Biochemist: The target is a CARD domain-containing protein from Cyprinodontiformes, possibly just one domain of it: MDELQRIRPEFVERMSPEMLNQLLDGLEADGVFNSLEKEAILERNQTTADKARNLIDDVKKKGEKACIKMIEQFHIGYTKRATRENPDSA

The starting nanobody, numbered sequentially along its chain, is: QVQLQESGGGLVQAGGSLRLSCATSTHLSNIALMAWFRQAPGKEREFVAVLLLKYGRTDYANSVKNRFTISRDNAKNTVYLQMNSLKPEDTAVYYCAALLLNGRYDPFAKIKNWGQGTQVTVSS

Structure prediction before any mutation:
């Protein structure tokens, strides 16, 4: 999907191991990946950046519905982490 | 910039229900997501629920799953949190928050729009 390709460089650069794991768990729960596909991303790549590259590229191969689910899971995960910051101090 | 106003808080006995409202100063079509957070005295603010407005997708904290429901009313520019089977541990100030649409997805955007909060107190 064009949106995922547009954000790919920043997605790869800014991904943390915590965000990656949460995203993979969410995509598995949504049926985008099965457990073997999730394990392949985690086991076959050494760095978080390589895991992120393979994750976004594999989602794109699965079609538009998978891409929408990834964008949704991304926003959900980032929203959940907002509780760790003080919004009134900004 | 958007204004968010929570309402509907109060005192309720355990097992009871409340519905919180979050009225916005803009049409909901201008908002990417709406979320509810809560903060009990002496604790960090924690996530409760989120509604992704484009596709209608929701998610919940595990502690409130199957008891709380987030919903919307586009005509009133309002998002709701229906809270059922309330427990004393649900006692907190509840805040609504919004991430505005600004033309492009930013997967790392901070949520900057917060309401003032509404108190929910659940007695045993």
């Amino acid at each position: 999907m064009d949106e995922l390709q547009r954000i790919r460089p920043e997605f790869v650069e800014r991904m943390s191991p915590e965000m990656l794991n949460q995203l993979l768990d969410g995509l598995e729960a949504d049926g985008v990946f099965n457990s073997l596909e999730k394990e392949a991303i985690l086991e076959r790549n050494q760095t978080t950046a390589d895991k992120a590259r393979n994750l976004i590229d594999d989602v794109k191969k699965k079609g538009e519905k998978a891409c929408i689910k990834m964008i949704e899971q991304f926003h959900i995960g980032y929203t959940k982490r907002a509780t760790r910051e003080n919004p009134d101090s900004a | 910039q958007v204004q968010l106003q929570e309402s509907g808080g109060g005192l309720v006995q355990a097992g009871g229900s409340l519905r919180l409202s979050c009225a916005t100063s803009t049409h909901l079509s201008n908002i990417a997501l709406m979320a509810w957070f809560r903060q009990a005295p002496g604790k960090e603010r924690e996530f409760v629920a989120v509604l992704l407005l484009k596709y209608g997708r929701t998610d919940y904290a595990n502690s409130v799953k199957n008891r709380f429901t987030i919903s919307r009313d586009n005509a009133k520019n309002t998002v709701y949190l229906q809270m059922n089977s309330l427990k004393p541990e649900d006692t907190a100030v509840y805040y609504c928050a919004a991430l505005l649409l600004n033309g492009r997805y930013d997967p790392f955007a901070k949520i900057k729009n917060w309401g003032q909060g509404t108190q929910v107190t659940v007695s045993s």

Structural biologist: Every structure and outcome here is computed, so the verdicts reflect predicted interface scores and not measured affinities.

Biochemist: What does Tyr55→Gly, in the nanobody's CDR2, do?

Structural biologist: Predicted affinity stays about level. Tyr55 lies against the target's Ile68 and Glu72, while glycine keeps no lasting contact, so that packing seems dispensable. The starting design remains the parent.

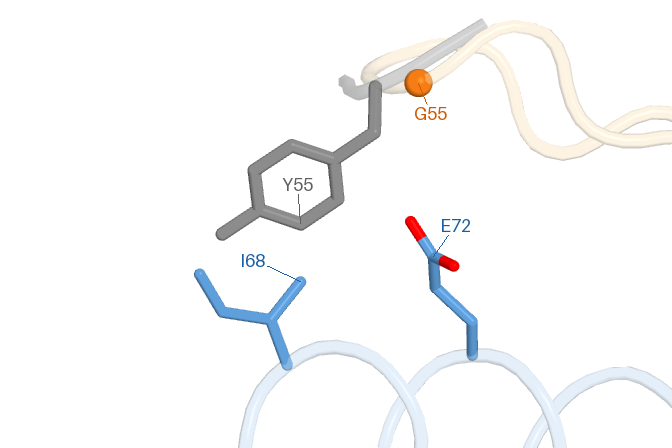
Tyr55→Gly beside target Ile68 and Glu72, with the old side chain gray, the new one orange and target residues blue. Only one of the repeated predictions is pictured each time, with dashes for its possible hydrogen bonds; some don't hold up in repeat predictions, and the text doesn't count them.

Biochemist: And Tyr55→Met together with Arg104→Gln in CDR3?

Structural biologist: The score hardly separates it from the parent, which stays. Methionine covers the same target residues as tyrosine. Glutamine still rests on the target's Arg6 and removes a close pairing of positive charges, but the combination brings no evident benefit.

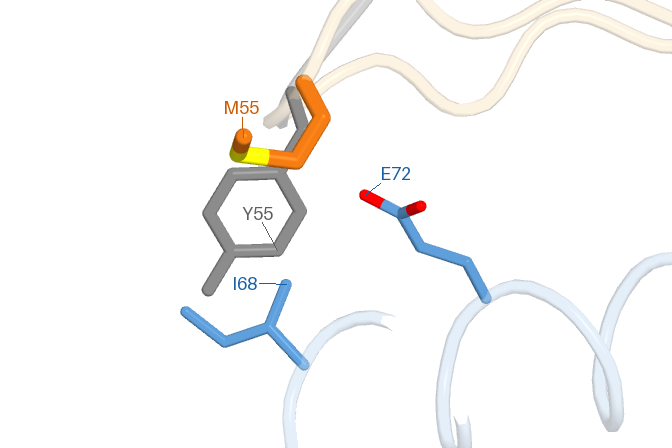
Tyr55→Met with target Ile68 and Glu72.

Biochemist: What about Lys110→Asn, further along CDR3?

Structural biologist: The modelled interaction is essentially unchanged, so we keep lysine. It only grazes the target's Tyr78 and Glu85, whereas asparagine hydrogen-bonds to Glu85, and the binder's Arg104 leaves target Arg6. A new hydrogen bond may gain little when water serves both partners equally well.

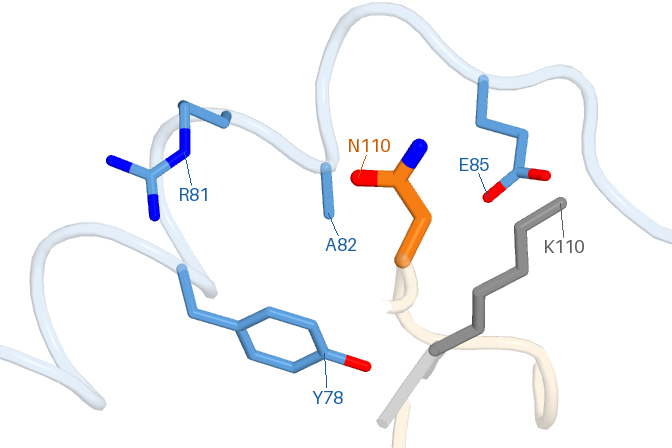
Lys110→Asn with target Tyr78, Arg81, Ala82 and Glu85.

Biochemist: How does Tyr55→Ser fare?

Structural biologist: It is about as likely to bind as the parent, by the model. Serine's small hydroxyl side chain trades the ring's packing for a hydrogen bond to target Glu72. The edit is not kept.

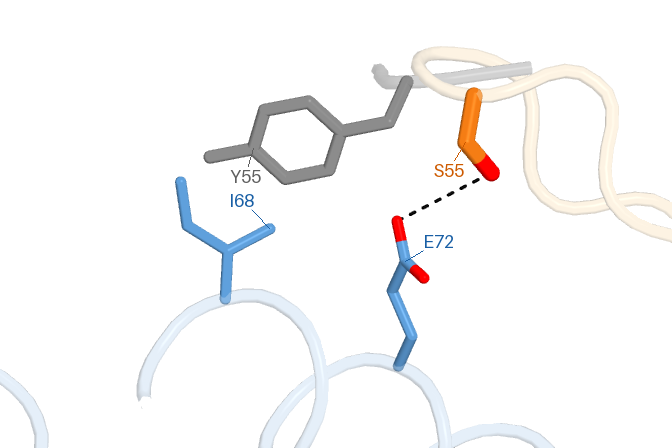
Tyr55→Ser with target Ile68 and Glu72.

Biochemist: And Tyr55→His?

Structural biologist: Predicted affinity holds steady, and tyrosine stays. Histidine keeps the contact with target Ile68 but loses Glu72. With glycine, methionine and serine also tolerated, this position appears to contribute little.

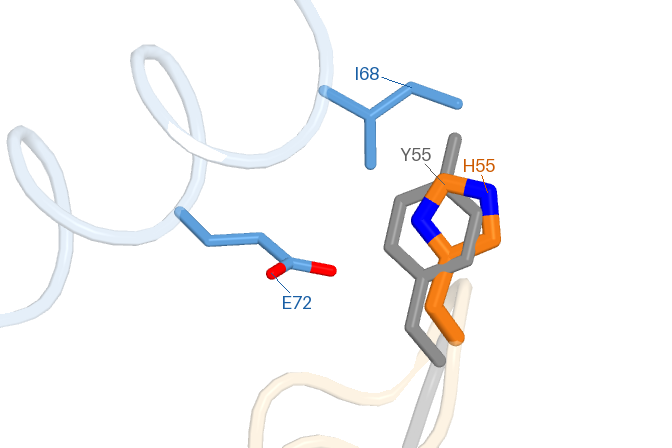
Tyr55→His with target Ile68 and Glu72.

Biochemist: What happens with Pro107→Leu in CDR3?

Structural biologist: It is expected to be a stronger binder, and becomes the parent. Proline sits on the target's Ile7 and Phe74; leucine keeps both and also reaches Phe11. Fuller burial of this hydrophobic patch plausibly explains the gain. Target Arg6 meanwhile loses its backbone hydrogen bond with binder Tyr105 and its close, like-charged contact with binder Arg104.

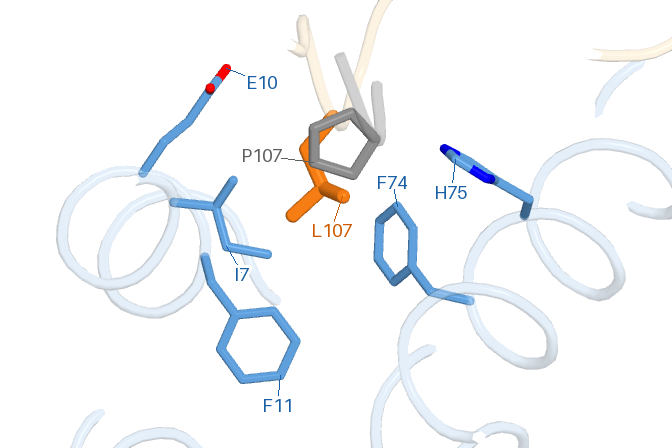
Pro107→Leu with target Ile7, Glu10, Phe11, Phe74 and His75.

Biochemist: With Leu107 in place, what does Arg104→Phe do?

Structural biologist: The score is much the same, and the parent stands. Arginine only brushes target Arg6. Phenylalanine instead settles on the target's Ile71 and His75, with a backbone hydrogen bond to His75, and binder Tyr105 also meets Ile71. These contacts look favorable, so they don't explain the flat result.

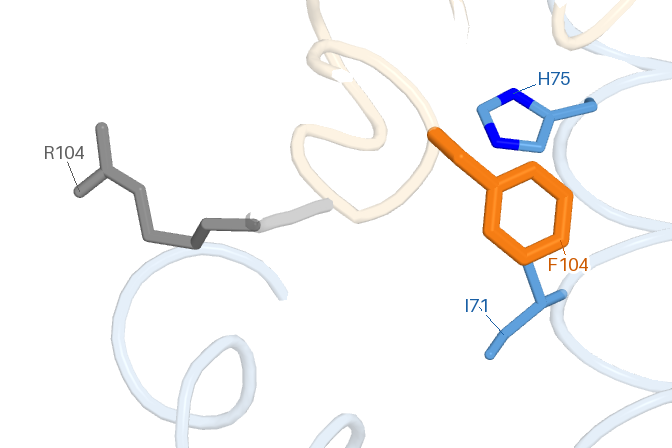
Arg104→Phe with target Ile71 and His75, the old binder laid onto the new pose.

Biochemist: And its neighbor, Tyr105→Phe?

Structural biologist: The modelled interaction is no stronger or weaker to speak of, so tyrosine stays. It only skims the target's Arg6 and His75 in this parent. Without the hydroxyl, the ring lies on hydrophobic target Ile7 and Ile71, and binder Arg45 and Trp114 pick up target Pro87, all without a net gain.

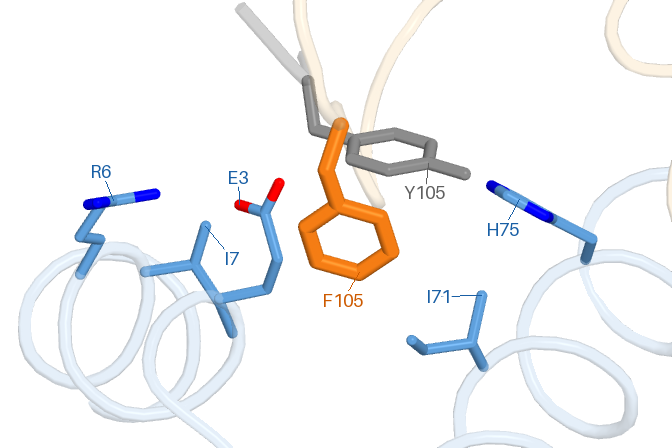
Tyr105→Phe with target Glu3, Arg6, Ile7, Ile71 and His75.

Biochemist: What comes of Lys54→Arg in CDR2?

Structural biologist: Predicted affinity barely moves, and the edit is dropped. The charge is conserved, and neither side chain holds a steady contact with the target. Elsewhere, binder Arg104 returns to target Arg6, apparently at little cost.

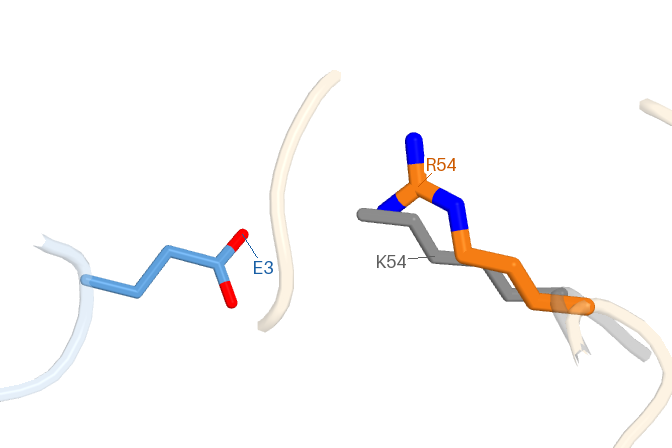
Lys54→Arg with target Glu3.

Biochemist: How about Tyr105→Met?

Structural biologist: It ties with the parent by the score, and is not carried forward. Where tyrosine makes glancing contact, flexible methionine fits against the target's Glu3, Ile71 and His75, with a backbone hydrogen bond to Arg6. Binder Arg104 also nears Arg6's positive charge. Position 105 seems to accept various bulky, largely nonpolar side chains.

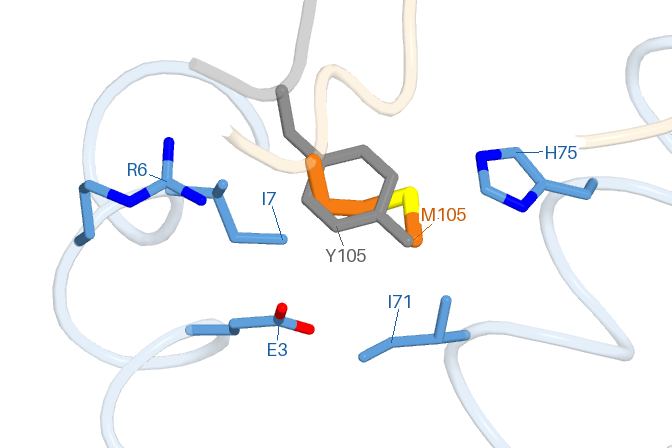
Tyr105→Met with target Glu3, Arg6, Ile7, Ile71 and His75.

Biochemist: What does Arg57→Tyr do in CDR2?

Structural biologist: Predicted affinity falls sharply, so arginine stays. It forms salt bridges with the target's Asp30 and Glu72 while lying against Glu72 and Ile76. Uncharged tyrosine retains only Ile76. Added packing by binder Val50, Tyr55 and Asp59 does not compensate, which suggests that this acidic spot needs a positive partner.

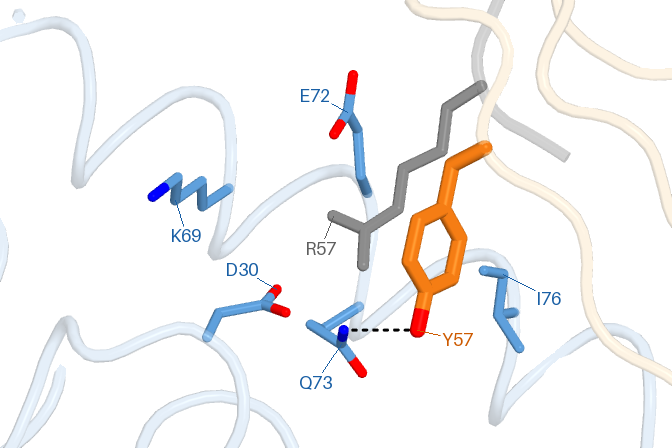
Arg57→Tyr with target Asp30, Lys69, Glu72, Gln73 and Ile76.

Biochemist: And Leu33→Tyr in CDR1, combined with Leu107→Val?

Structural biologist: That design is much less likely to bind, by the model, and both leucines stay. Tyrosine keeps Leu33's contact with target His75 and adds packing and a hydrogen bond to Thr79. Shorter valine holds the target's Ile7 and Phe74 and gains His75, but loses Phe11; binder Arg104 also approaches target Arg6. Losing Phe11 could matter, as could the larger residue at 33, but this step cannot separate them.

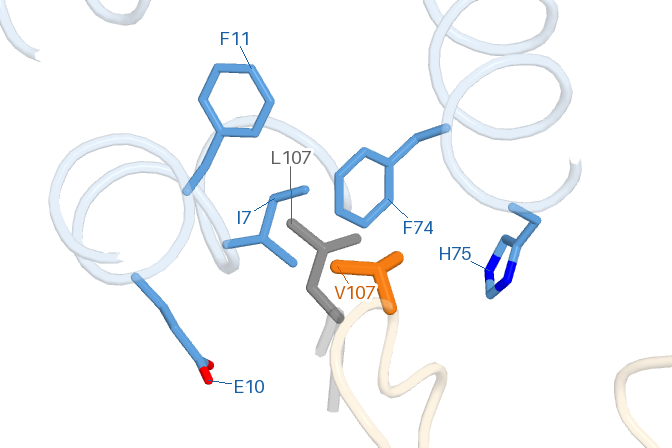
Leu107→Val with target Ile7, Glu10, Phe11, Phe74 and His75.

Biochemist: What about Phe108→Leu with Ala109→Gly, both in CDR3?

Structural biologist: The modelled interaction stays comparable, and the parent is retained. Leucine preserves the ring's contacts with target Glu10, Arg14 and Phe74, but gives up Phe11, Met19 and a backbone hydrogen bond to Tyr78. Position 109 only grazes Tyr78 either way. Binder Leu107 spreads onto target Ile71 and His75, perhaps offsetting the losses.

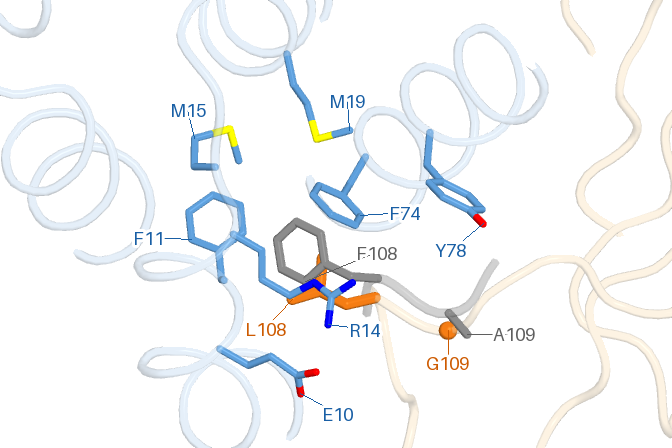
Phe108→Leu and Ala109→Gly with target Glu10, Phe11, Arg14, Met15, Met19, Phe74 and Tyr78.

Biochemist: How does Ile111→Ser turn out, in the same loop?

Structural biologist: By the score it is roughly equal, and isoleucine stays. Small, polar serine gives up the packing on target Thr79 and just reaches Pro87, and the pose shifts. Binder Tyr105 moves onto target Glu10 and Arg14, while Leu107 loses target Ile7 and Phe74, and Phe108 loses Glu10. A level score can evidently hide a rearranged interface.

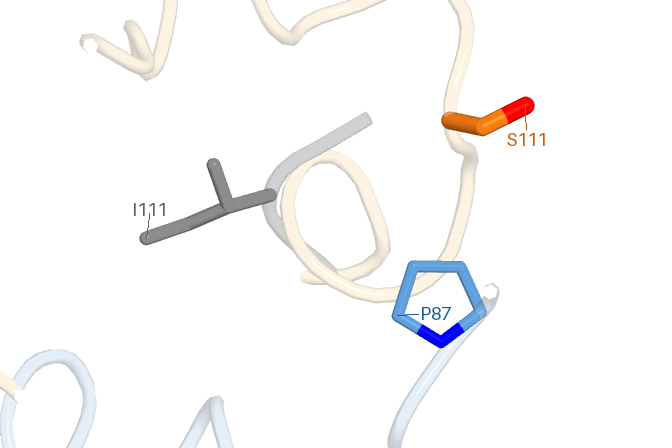
Ile111→Ser with target Pro87, the old binder laid onto the new pose.

Biochemist: What happens with Gly103→Asp and Arg104→Phe together in CDR3?

Structural biologist: Predicted affinity rises, and this becomes the parent. Aspartate only brushes target His75, where glycine has no steady contact. Phenylalanine leaves target Arg6 and lies across Ile68, Ile71, Glu72 and His75, with a backbone hydrogen bond to His75. Binder Lys54, Tyr55 and Leu99 gain target Ile68, Lys65 and His75 respectively, while binder Val50 and Ile111 lose Thr79 and Arg57 loses its packing on Glu72.

Arg104→Phe alone is neutral on the same parent, so Asp103 appears to matter. It may shape the loop to seat the ring more fully, though it is never tried by itself.

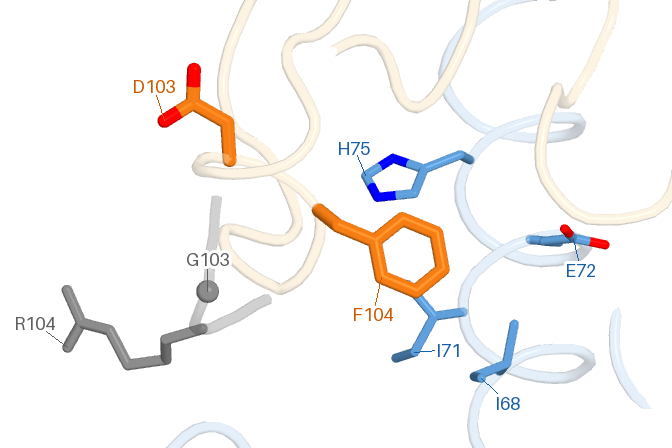
Arg104→Phe and Gly103→Asp with target Ile68, Ile71, Glu72 and His75, the old binder laid onto the new pose.

Biochemist: What does Lys54→Arg do on this parent?

Structural biologist: It is expected to bind about equally well, so lysine stays. Both side chains rest on target Ile68, presumably through their hydrocarbon stems, and arginine's charged tip finds no new partner.

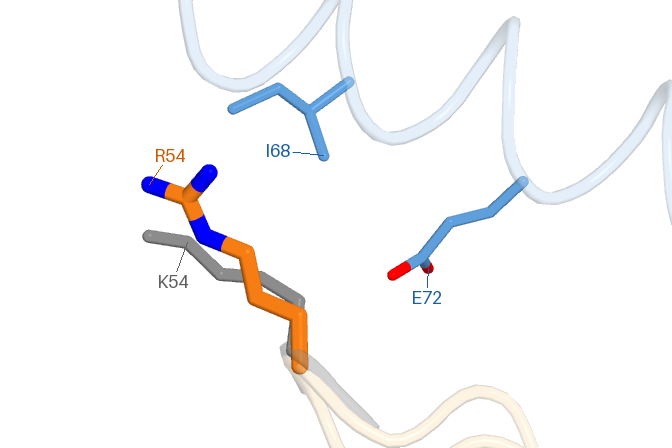
Lys54→Arg with target Ile68 and Glu72.

Biochemist: And Val50→Ile in CDR2, with Lys110→Pro in CDR3?

Structural biologist: The modelled interaction gets stronger, and both edits are kept. Valine only just reaches target Ile76, whereas the longer isoleucine sits against Ile76 and Thr79. Proline gives up lysine's contact with target Ser89 and has no steady partner, though it may stiffen the loop. Better filling at 50 is a plausible cause, but neither edit is tested alone.

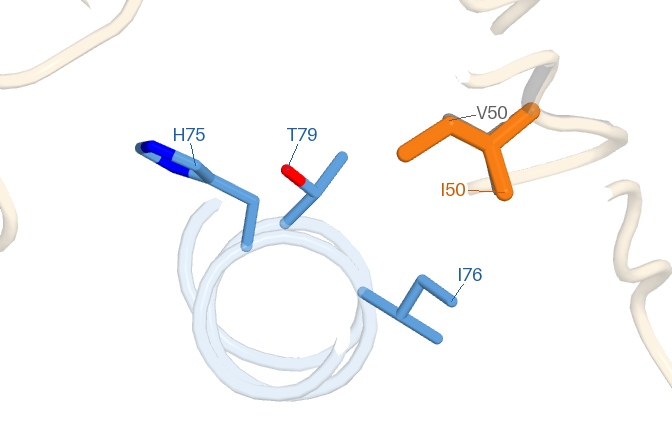
Val50→Ile with target His75, Ile76 and Thr79.

Biochemist: Which design is best overall?

Structural biologist: That last one, carrying Val50→Ile, Gly103→Asp, Arg104→Phe, Pro107→Leu and Lys110→Pro. It is far superior to the start by the score, with a confidently predicted interface: QVQLQESGGGLVQAGGSLRLSCATSTHLSNIALMAWFRQAPGKEREFVAILLLKYGRTDYANSVKNRFTISRDNAKNTVYLQMNSLKPEDTAVYYCAALLLNDFYDLFAPIKNWGQGTQVTVSS

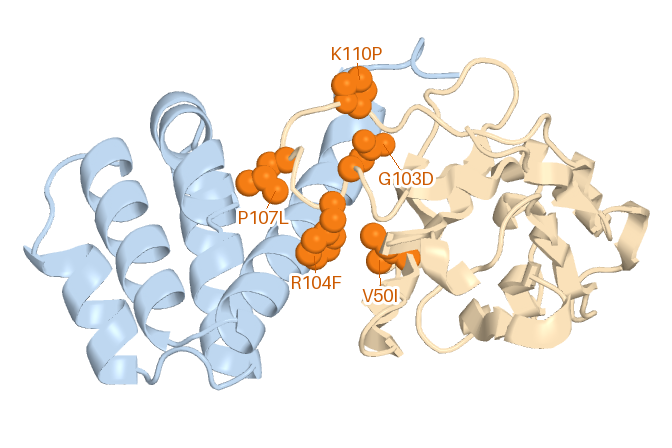
The final complex, with the target pale blue, the binder pale orange and side chains that differ from the start as orange spheres.

Biochemist: So what does this target want from a binder?

Structural biologist: The predictions favor hydrophobic coverage of its helices, anchored by matching charges. In CDR3, they favor leucine at 107 on the target's Ile7, Phe11, Ile71 and Phe74, with a large nonpolar neighbor at 108. They also favor phenylalanine at 104, accompanied by Asp103, across target Ile68, Ile71, Glu72 and His75.

In CDR2, the clearest preference is arginine at 57, facing target Asp30 and Glu72. Isoleucine at 50, favored together with Pro110, covers target Ile76 and Thr79. Binder Asp59 pairs with target Lys80, and framework Phe37 and Phe47 lie around target Thr79, though no step tests these.

The predictions argue against replacing Arg57 with an uncharged ring, and against combining tyrosine at 33 with valine at 107. Binder positions 54, 55 and 105 tolerate the edits tried, and an extra hydrogen bond or contact is no guarantee of higher predicted affinity.